# Designing a minibinder against UPF0102 protein BN977_05528

An exposed β-strand edge offers backbone hydrogen bonds, but water can satisfy these too, so a binder has to align with the strand while also covering the nonpolar surface beside it. That was the problem at this site on UPF0102 protein BN977_05528 from Actinomycetota. All structures and outcomes described here were computed, and no binding was measured.

Target sequence: METWSRAEIGALGERLAVEHLQSLGLRVLQRNWRCRYGELDVIAAEGATVVFVEVKTRTSDAFGGVAQAVSPVKVRRLRRLAGLWLAQQDRSWAGVRIDVIGVRIGRTRVPELAHLRGVG

Starting minibinder, 70 residues: MIVITIEKNSSGSYDVYRAIPRDKDSDDEVIKKFKKRGYKLIKMDDEVLIFVKEIPASDYMSFLENLFVL

Folding the sequences together gives this model.
């Protein structure tokens, strides 16, 4: 990563996360949804289940941010944002799930992706 | 790309899956390495090696802190 900004690194990480979700058969409904209380990175459908996906991207060999993203405080915040998004929809969903995807883009040429399914 | 998938199982522990792209020059070394780390090889096809390991819930947060370190 000779010249990439944090924004470019984040965009690559989100792209890799979306490609991963699509390879599993999920359909991406929305990206980067924002409200006055925060944002949701990726919103996708797995059949009748809506999945809210938090994406964390880092360039270092040390990657601690994934554990913080699954803390009870963070999961409660994601649940609240998910509820606000759901309230704006004209449809209902049979299931709701929150996932976290960590992406390491670093010194190796091969990216690594960790998908934590159902953190909350 | 190397993919790690983690999900809680019915016993309350966590299943950790690692999908590693095939590389004929390194496959044997990769299999040996993951076996030493307590993983079981559950799939080998033309494209990927898939390993699984179960970790207890008490180890989950520590595991996440070192997620990309084998």
């Amino acid at each position: 990563m000779e010249t990439w900004s944090r924004a470019e690194i984040g965009a690559l990480g989100e792209r890799l996360a979306v490609e991963h979700l699509q390879s599993l058969g999920l359909r991406v409904l929305q990206r980067n949804w924002r409200c006055r209380y925060g944002e949701l990175d990726v919103i996708a459908a797995e059949g009748a289940t809506v999945v809210f996906v938090e994406v964390k991207t880092r360039t270092s060999d040390a990657f601690g941010g994934v554990a913080q993203a699954v803390s009870p405080v963070k999961v409660r915040r994601l649940r609240r944002l998910a509820g606000l998004w759901l309230a704006q929809q004209d449809r209902s969903w049979a299931g709701v799930r929150i996932d976290v995807i960590g992406v390491r883009i670093g010194r190796t040429r091969v990216p690594e992706l960790a998908h934590l399914r159902g953190v909350g | 790309m190397i993919v790690i998938t983690i999900e809680k199982n019915s016993s309350g522990s966590y299943d950790v899956y690692r999908a590693i792209p095939r590389d004929k020059d390194s496959d044997d070394e990769v299999i040996k390495k993951f076996k030493k780390r307590g993983y079981k090889l559950i799939k080998m096809d033309d494209e990927v090696l898939i390993f699984v390991k179960e970790i207890p819930a008490s180890d989950y947060m520590s595991f996440l802190e070192n997620l990309f370190v084998l």

In the starting model, the binder's N-terminal segment and first strand paired with the target backbone from Pro111 to Arg117. Its second helix lay against target Ala67, Val70 and Leu116, and its C-terminal loop reached the surface around target Ala114. Each step introduced mutations into the baseline, the best binder up to that point.

## The paired strand and the adjoining helix

Step 1 put glutamine in place of Thr5 and tryptophan in place of Ile6, and predicted binding was far weaker. Thr5 had rested against target Arg117, while Ile6 had touched target Leu116 and formed backbone hydrogen bonds with His115 and Arg117. The variant could not be placed reliably on the target. The bulky indole may have disrupted strand pairing, although neither mutation was tested alone.

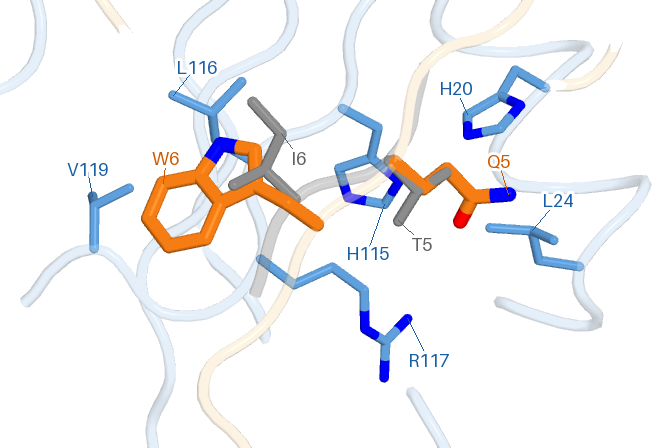
Tryptophan in place of Ile6 and glutamine in place of Thr5 near target His115, Leu116 and Arg117, with old side chains gray, new ones orange and target residues blue. These views use one predicted model apiece and draw its polar contacts as dashes; the text counts only contacts that most of the models share.

Step 2 combined lysine in place of Ile2 with valine in place of Leu64. Predicted affinity was higher, and both entered the baseline. Lys2 kept the backbone bonds to target Pro111 and Leu113 and the contact with Glu112, but no longer touched Val110. Val64 retained target Ala67 and Leu116 and added Val66. A positive charge beside a glutamate and a snugger nonpolar fit were both plausible contributors.

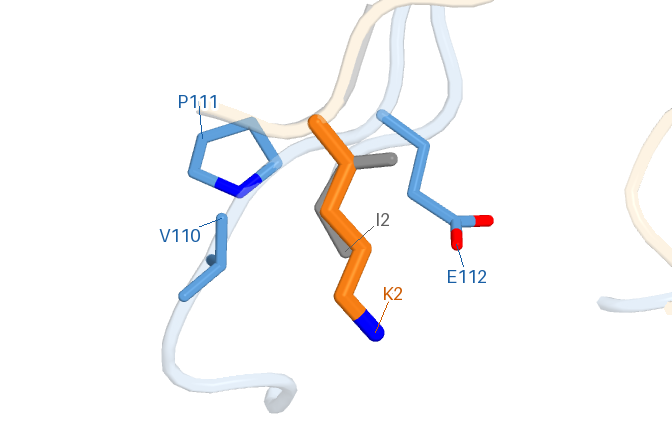
Lysine in place of Ile2, beside target Val110, Pro111 and Glu112.

In step 3, methionine in place of Ile6 left predicted binding about the same and was not kept. The flexible side chain lay on target Leu116 as isoleucine had, and the backbone bonds to target His115 and Arg117 persisted. Elsewhere, binder Phe68 gained a backbone hydrogen bond to target Arg104, without evident benefit.

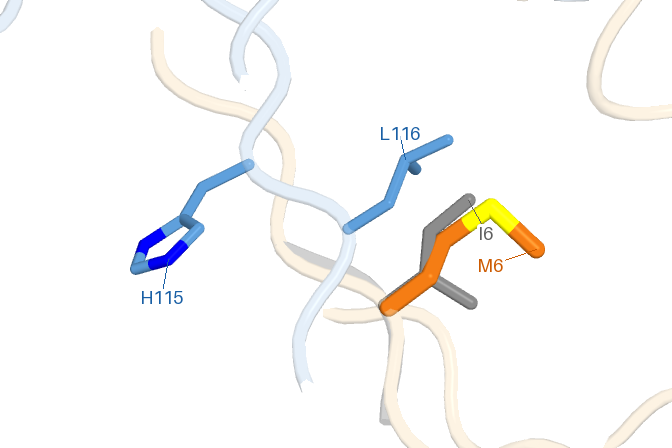
Methionine in place of Ile6, with target His115 and Leu116.

Tryptophan in place of Val64, in step 4, lowered predicted affinity sharply. Valine had nestled against target Val66, Ala67 and Leu116, whereas the variant had no dependable binding position. The space between the binder helix and this patch was probably too shallow for a large, rigid ring system.

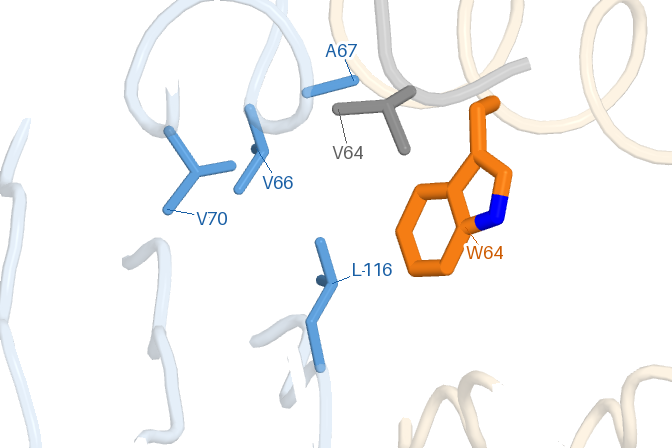
Tryptophan in place of Val64, facing target Val66, Ala67, Val70 and Leu116.

Step 5 put isoleucine in place of Lys2 and glutamate in place of Lys33, and predicted binding weakened. Ile2 made the same contacts as lysine with target Pro111, Glu112 and Leu113. Position 33, in the binder's first helix, had no lasting contact in either form. The contacts therefore did not explain the loss. Both mutations made the binder more negative, which may have mattered.

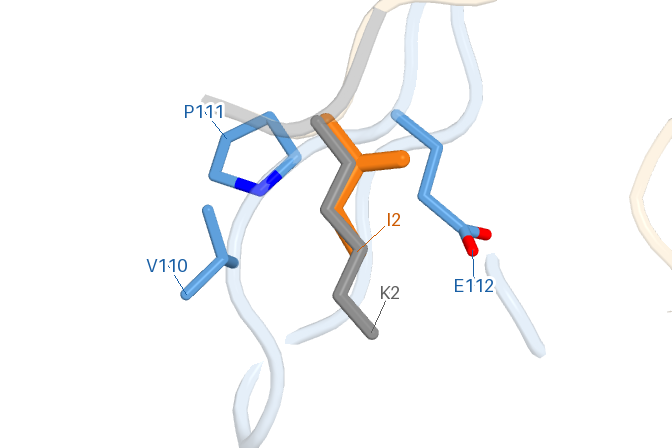
Isoleucine in place of Lys2, next to target Val110, Pro111 and Glu112.

With methionine in place of Lys2 and asparagine in place of Ile4, step 6 gave lower predicted affinity. Met2 lost the backbone bond to target Pro111. Asn4 preserved the strand pairing and the contact with target Ala114, and added hydrogen bonds to target Glu112 and the Leu113 backbone. Binder Glu65 and Phe68 also gained contacts with target Ala67 and Gly102, respectively. Burying an amide strips it of water, and the new bonds may not have repaid that cost.

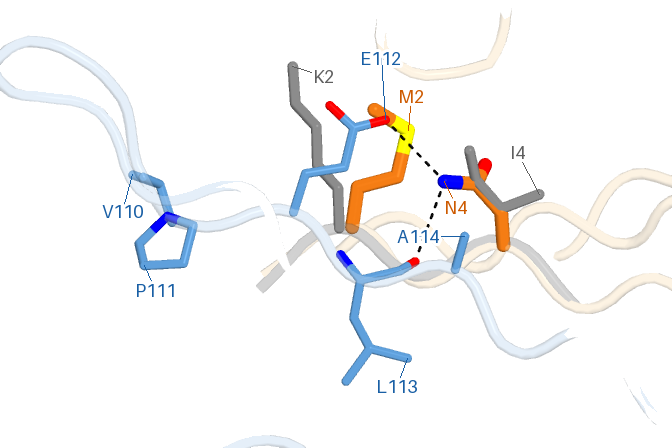
Asparagine in place of Ile4 and methionine in place of Lys2, along target Val110 to Ala114.

## The second helix and C-terminal loop

Step 7 introduced aspartate in place of Tyr60, and predicted binding became much weaker. Tyrosine had only grazed target Val70, Leu116 and Val119, yet the variant yielded no trustworthy complex. A carboxylate is poorly suited to such nonpolar neighbors, and the ring may also have supported the binder's own fold.

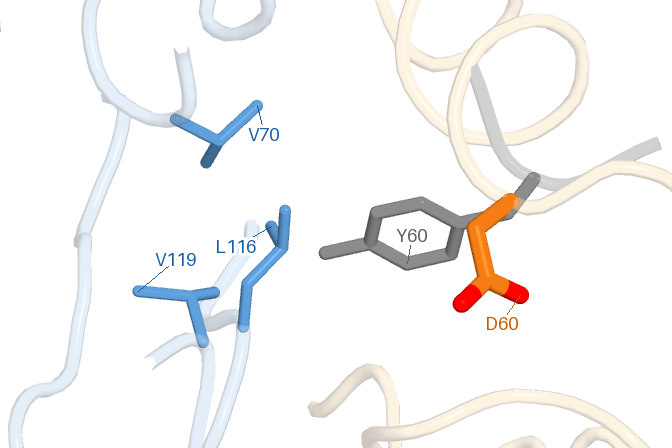
Aspartate in place of Tyr60, near target Val70, Leu116 and Val119.

Step 8 paired glutamate in place of Ile6 with tryptophan in place of Phe68, and predicted affinity fell. Glu6 still touched target Leu116, but its backbone pairing gave way to a hydrogen bond with the Arg117 main chain. Binder Thr5 and Glu7 lost their contacts with that arginine, including the salt bridge, though Lys2 gained one with target Glu112. Trp68 exchanged target Arg58 for Gly102 and Val103. Fraying at the strand's end was a plausible cause, but the two mutations were not separated.

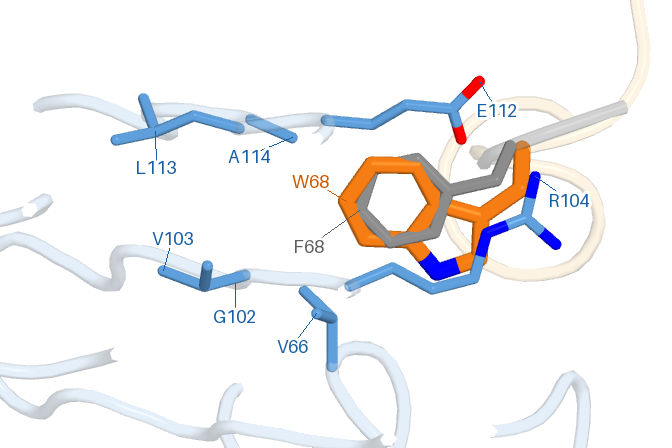
Tryptophan in place of Phe68, among target Gly102, Val103, Arg104, Glu112 and Ala114.

In step 9, isoleucine in place of Leu67 made predicted binding far weaker. The leucine had lain against target Ala114, and the variant could not be docked with any certainty. Because these side chains are isomers, shape was the likely issue: branching next to the backbone may have distorted the loop or misdirected the nonpolar tip.

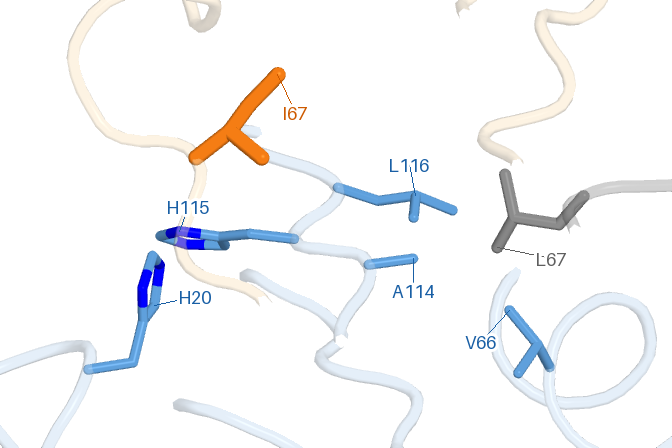
Isoleucine in place of Leu67, with the variant overlaid on the earlier design's pose, near target Val66, Ala114 and Leu116.

## The N-terminal segment and its surroundings

Step 10 tested methionine in place of Lys2 alone. Predicted affinity was essentially unchanged, and lysine stayed. Met2 kept its contact with target Glu112 and its backbone bond to Leu113, but lost the bond to Pro111. Neither that bond nor the positive charge therefore seemed essential, which pointed to Asn4 as the likelier liability in step 6.

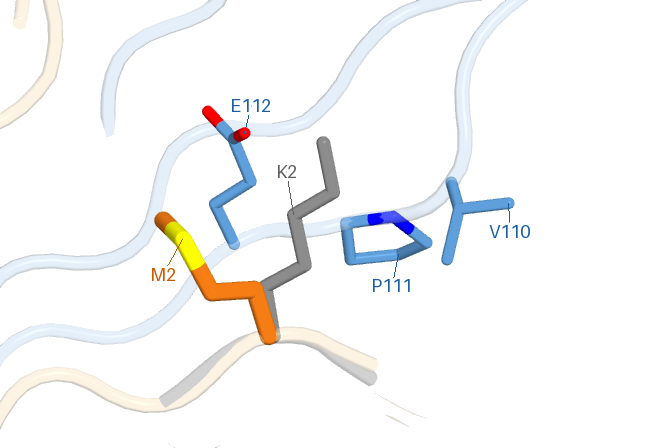
Methionine in place of Lys2, beside target Val110, Pro111 and Glu112.

Isoleucine in place of Val3 and proline in place of Lys24 made little difference to predicted binding in step 11, and neither was retained. Val3 had just brushed target His20 and Leu113, and the longer isoleucine settled against His20. Loop position 24 had no persistent target contact before or after.

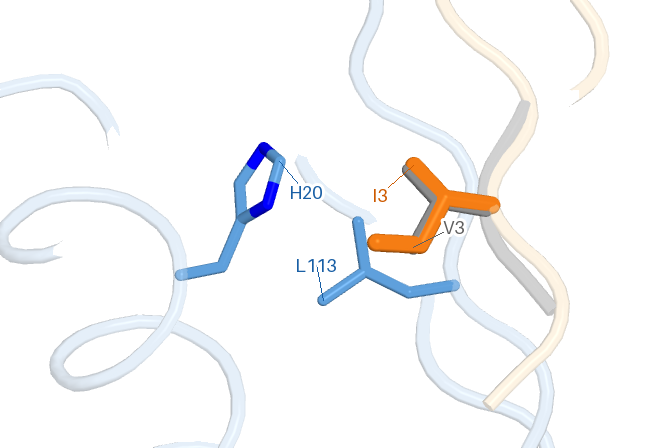
Isoleucine in place of Val3, with target His20 and Leu113.

Step 12 put valine in place of Ile6, which raised predicted affinity and set a new baseline. Val6 kept the backbone bonds to target His115 and Arg117 and the contact with Leu116, while binder Phe68 picked up target Val103. The unchanged contacts at position 6 offered no explanation. Valine keeps the β-branching that suits a strand, and its smaller size may have let the surfaces fit more comfortably.

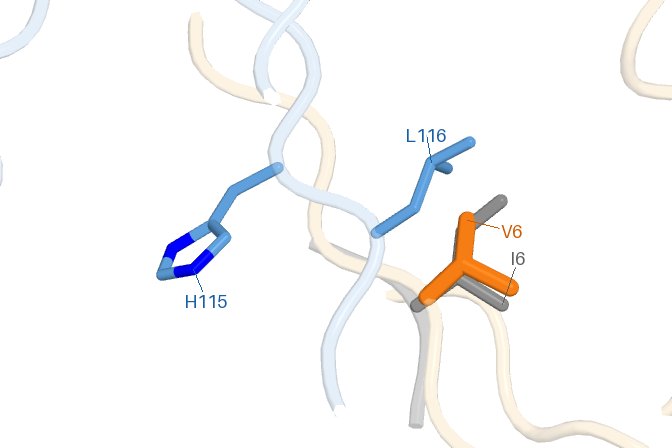
Valine in place of Ile6, next to target His115 and Leu116.

In step 13, tyrosine in place of Arg18 strengthened predicted binding and was carried forward. Arg18, on the binder's second strand, had been in marginal contact with target Glu112, and tyrosine made no consistent target contact. Binder Lys2 now formed a salt bridge with that glutamate, while Phe68 lost target Val103. The effect may have been indirect, with removal of a competing positive charge leaving the glutamate free to pair with the lysine.

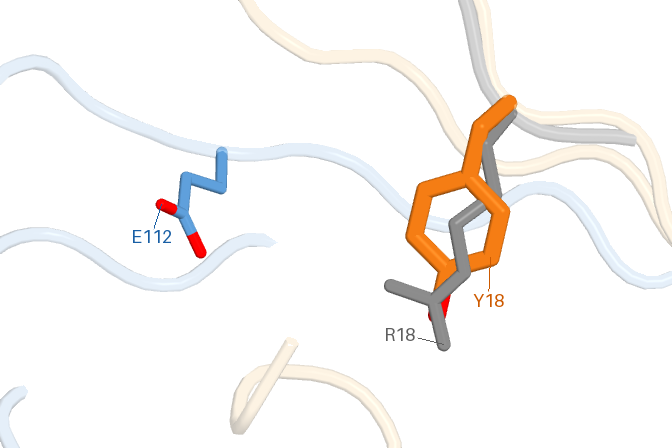
Tyrosine in place of Arg18, shown with target Glu112.

## The flanks of the helix and strand

Step 14 placed isoleucine in place of Glu65, and predicted affinity held level, so the baseline stood. Both side chains only skimmed target Phe63 and Ala67. This position probably remained too exposed for a nonpolar residue to bury much surface.

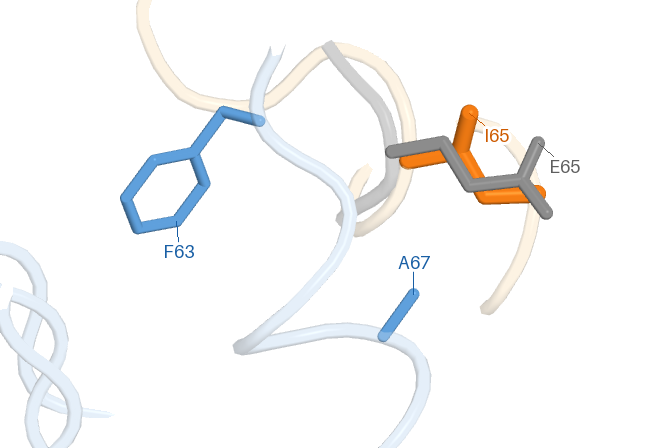
Isoleucine in place of Glu65, near target Phe63 and Ala67.

Step 15 combined isoleucine in place of Val3 with tyrosine in place of Phe34. Predicted binding was much as before, and both were set aside. Ile3 made fuller contact with target His20 and Leu113, while position 34 had no stable contact either way. As in step 11, extra packing at position 3 came without a net advantage.

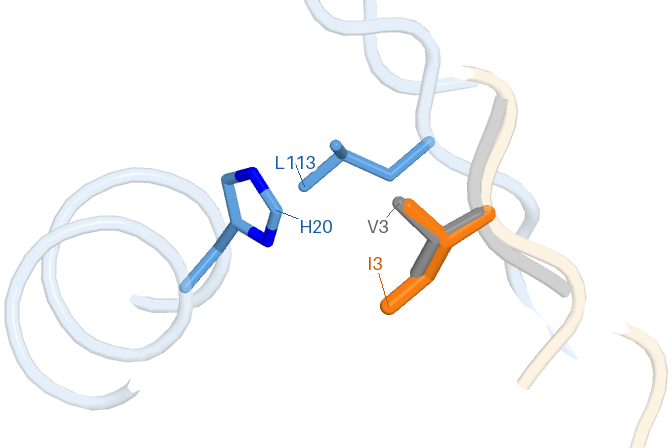
Isoleucine in place of Val3, facing target His20 and Leu113.

Glutamine in place of Glu7, in step 16, scarcely altered predicted affinity and was not adopted. The salt bridge to target Arg117 became a hydrogen bond, and the side chain still lay against the arginine. A neutral polar partner apparently served about as well as a charged one.

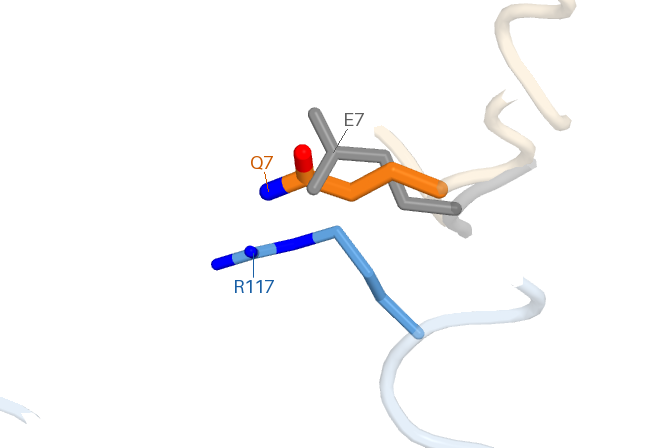
Glutamine in place of Glu7, beside target Arg117.

Step 17 put isoleucine in place of Val6 and leucine in place of Tyr60, and predicted binding was much weaker. Ile6 kept valine's contacts with target His115, Leu116 and Arg117, but Leu60 lost tyrosine's light contacts with target Val70, Leu116 and Val119. Undoing step 12 probably accounted for some of the drop. Its size, together with step 7, suggested that losing the tyrosine also mattered, though Leu60 was never tested alone.

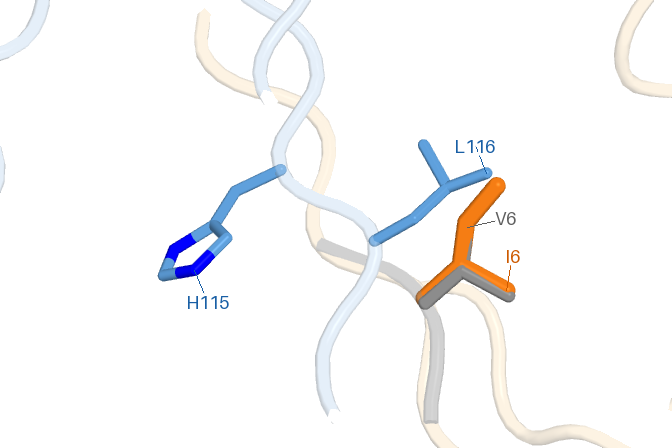
Isoleucine in place of Val6, with target His115 and Leu116.

## The interface as a whole

The best design was the baseline from step 13, carrying Lys2, Val6, Tyr18 and Val64. Its predicted binding was far stronger than that of the starting design, and its interface was modelled with confidence.

Final sequence: MKVITVEKNSSGSYDVYYAIPRDKDSDDEVIKKFKKRGYKLIKMDDEVLIFVKEIPASDYMSFVENLFVL

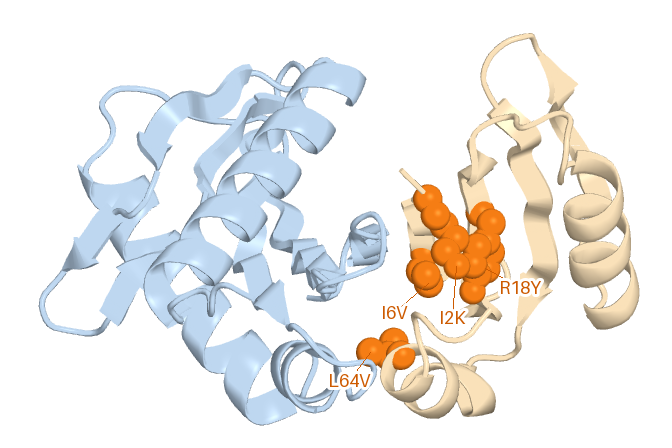
The whole final complex, with the target pale blue, the binder pale orange and side chains that differ from the start as orange spheres.

The predictions favored a binder that paired with the backbone of target Leu113, His115 and Arg117 through positions 2, 4 and 6. Nonpolar side chains suited the latter two: isoleucine at 4 and, best of those tried, compact valine at 6. At one end, binder Met1 covered target Pro111 and Leu113, and Lys2 formed a salt bridge with target Glu112, with tyrosine preferred to arginine at binder position 18. At the other, binder Thr5 and either glutamate or glutamine at 7 engaged target Arg117.

Beside the strand, the predictions favored a closely fitted nonpolar face of binder Met61, Val64, Leu67 and Phe68 over target Val66, Ala67, Val70, Ala114 and Leu116, with binder Tyr60 retained despite its light contact. They argued against great bulk at 64, a β-branched isomer at 67 and aspartate at 60. Less directly, since these came from paired mutations, they disfavored asparagine at 4, tryptophan or glutamate at 6, and leucine at 60. Added nonpolar surface at positions 3 and 65 brought no predicted gain.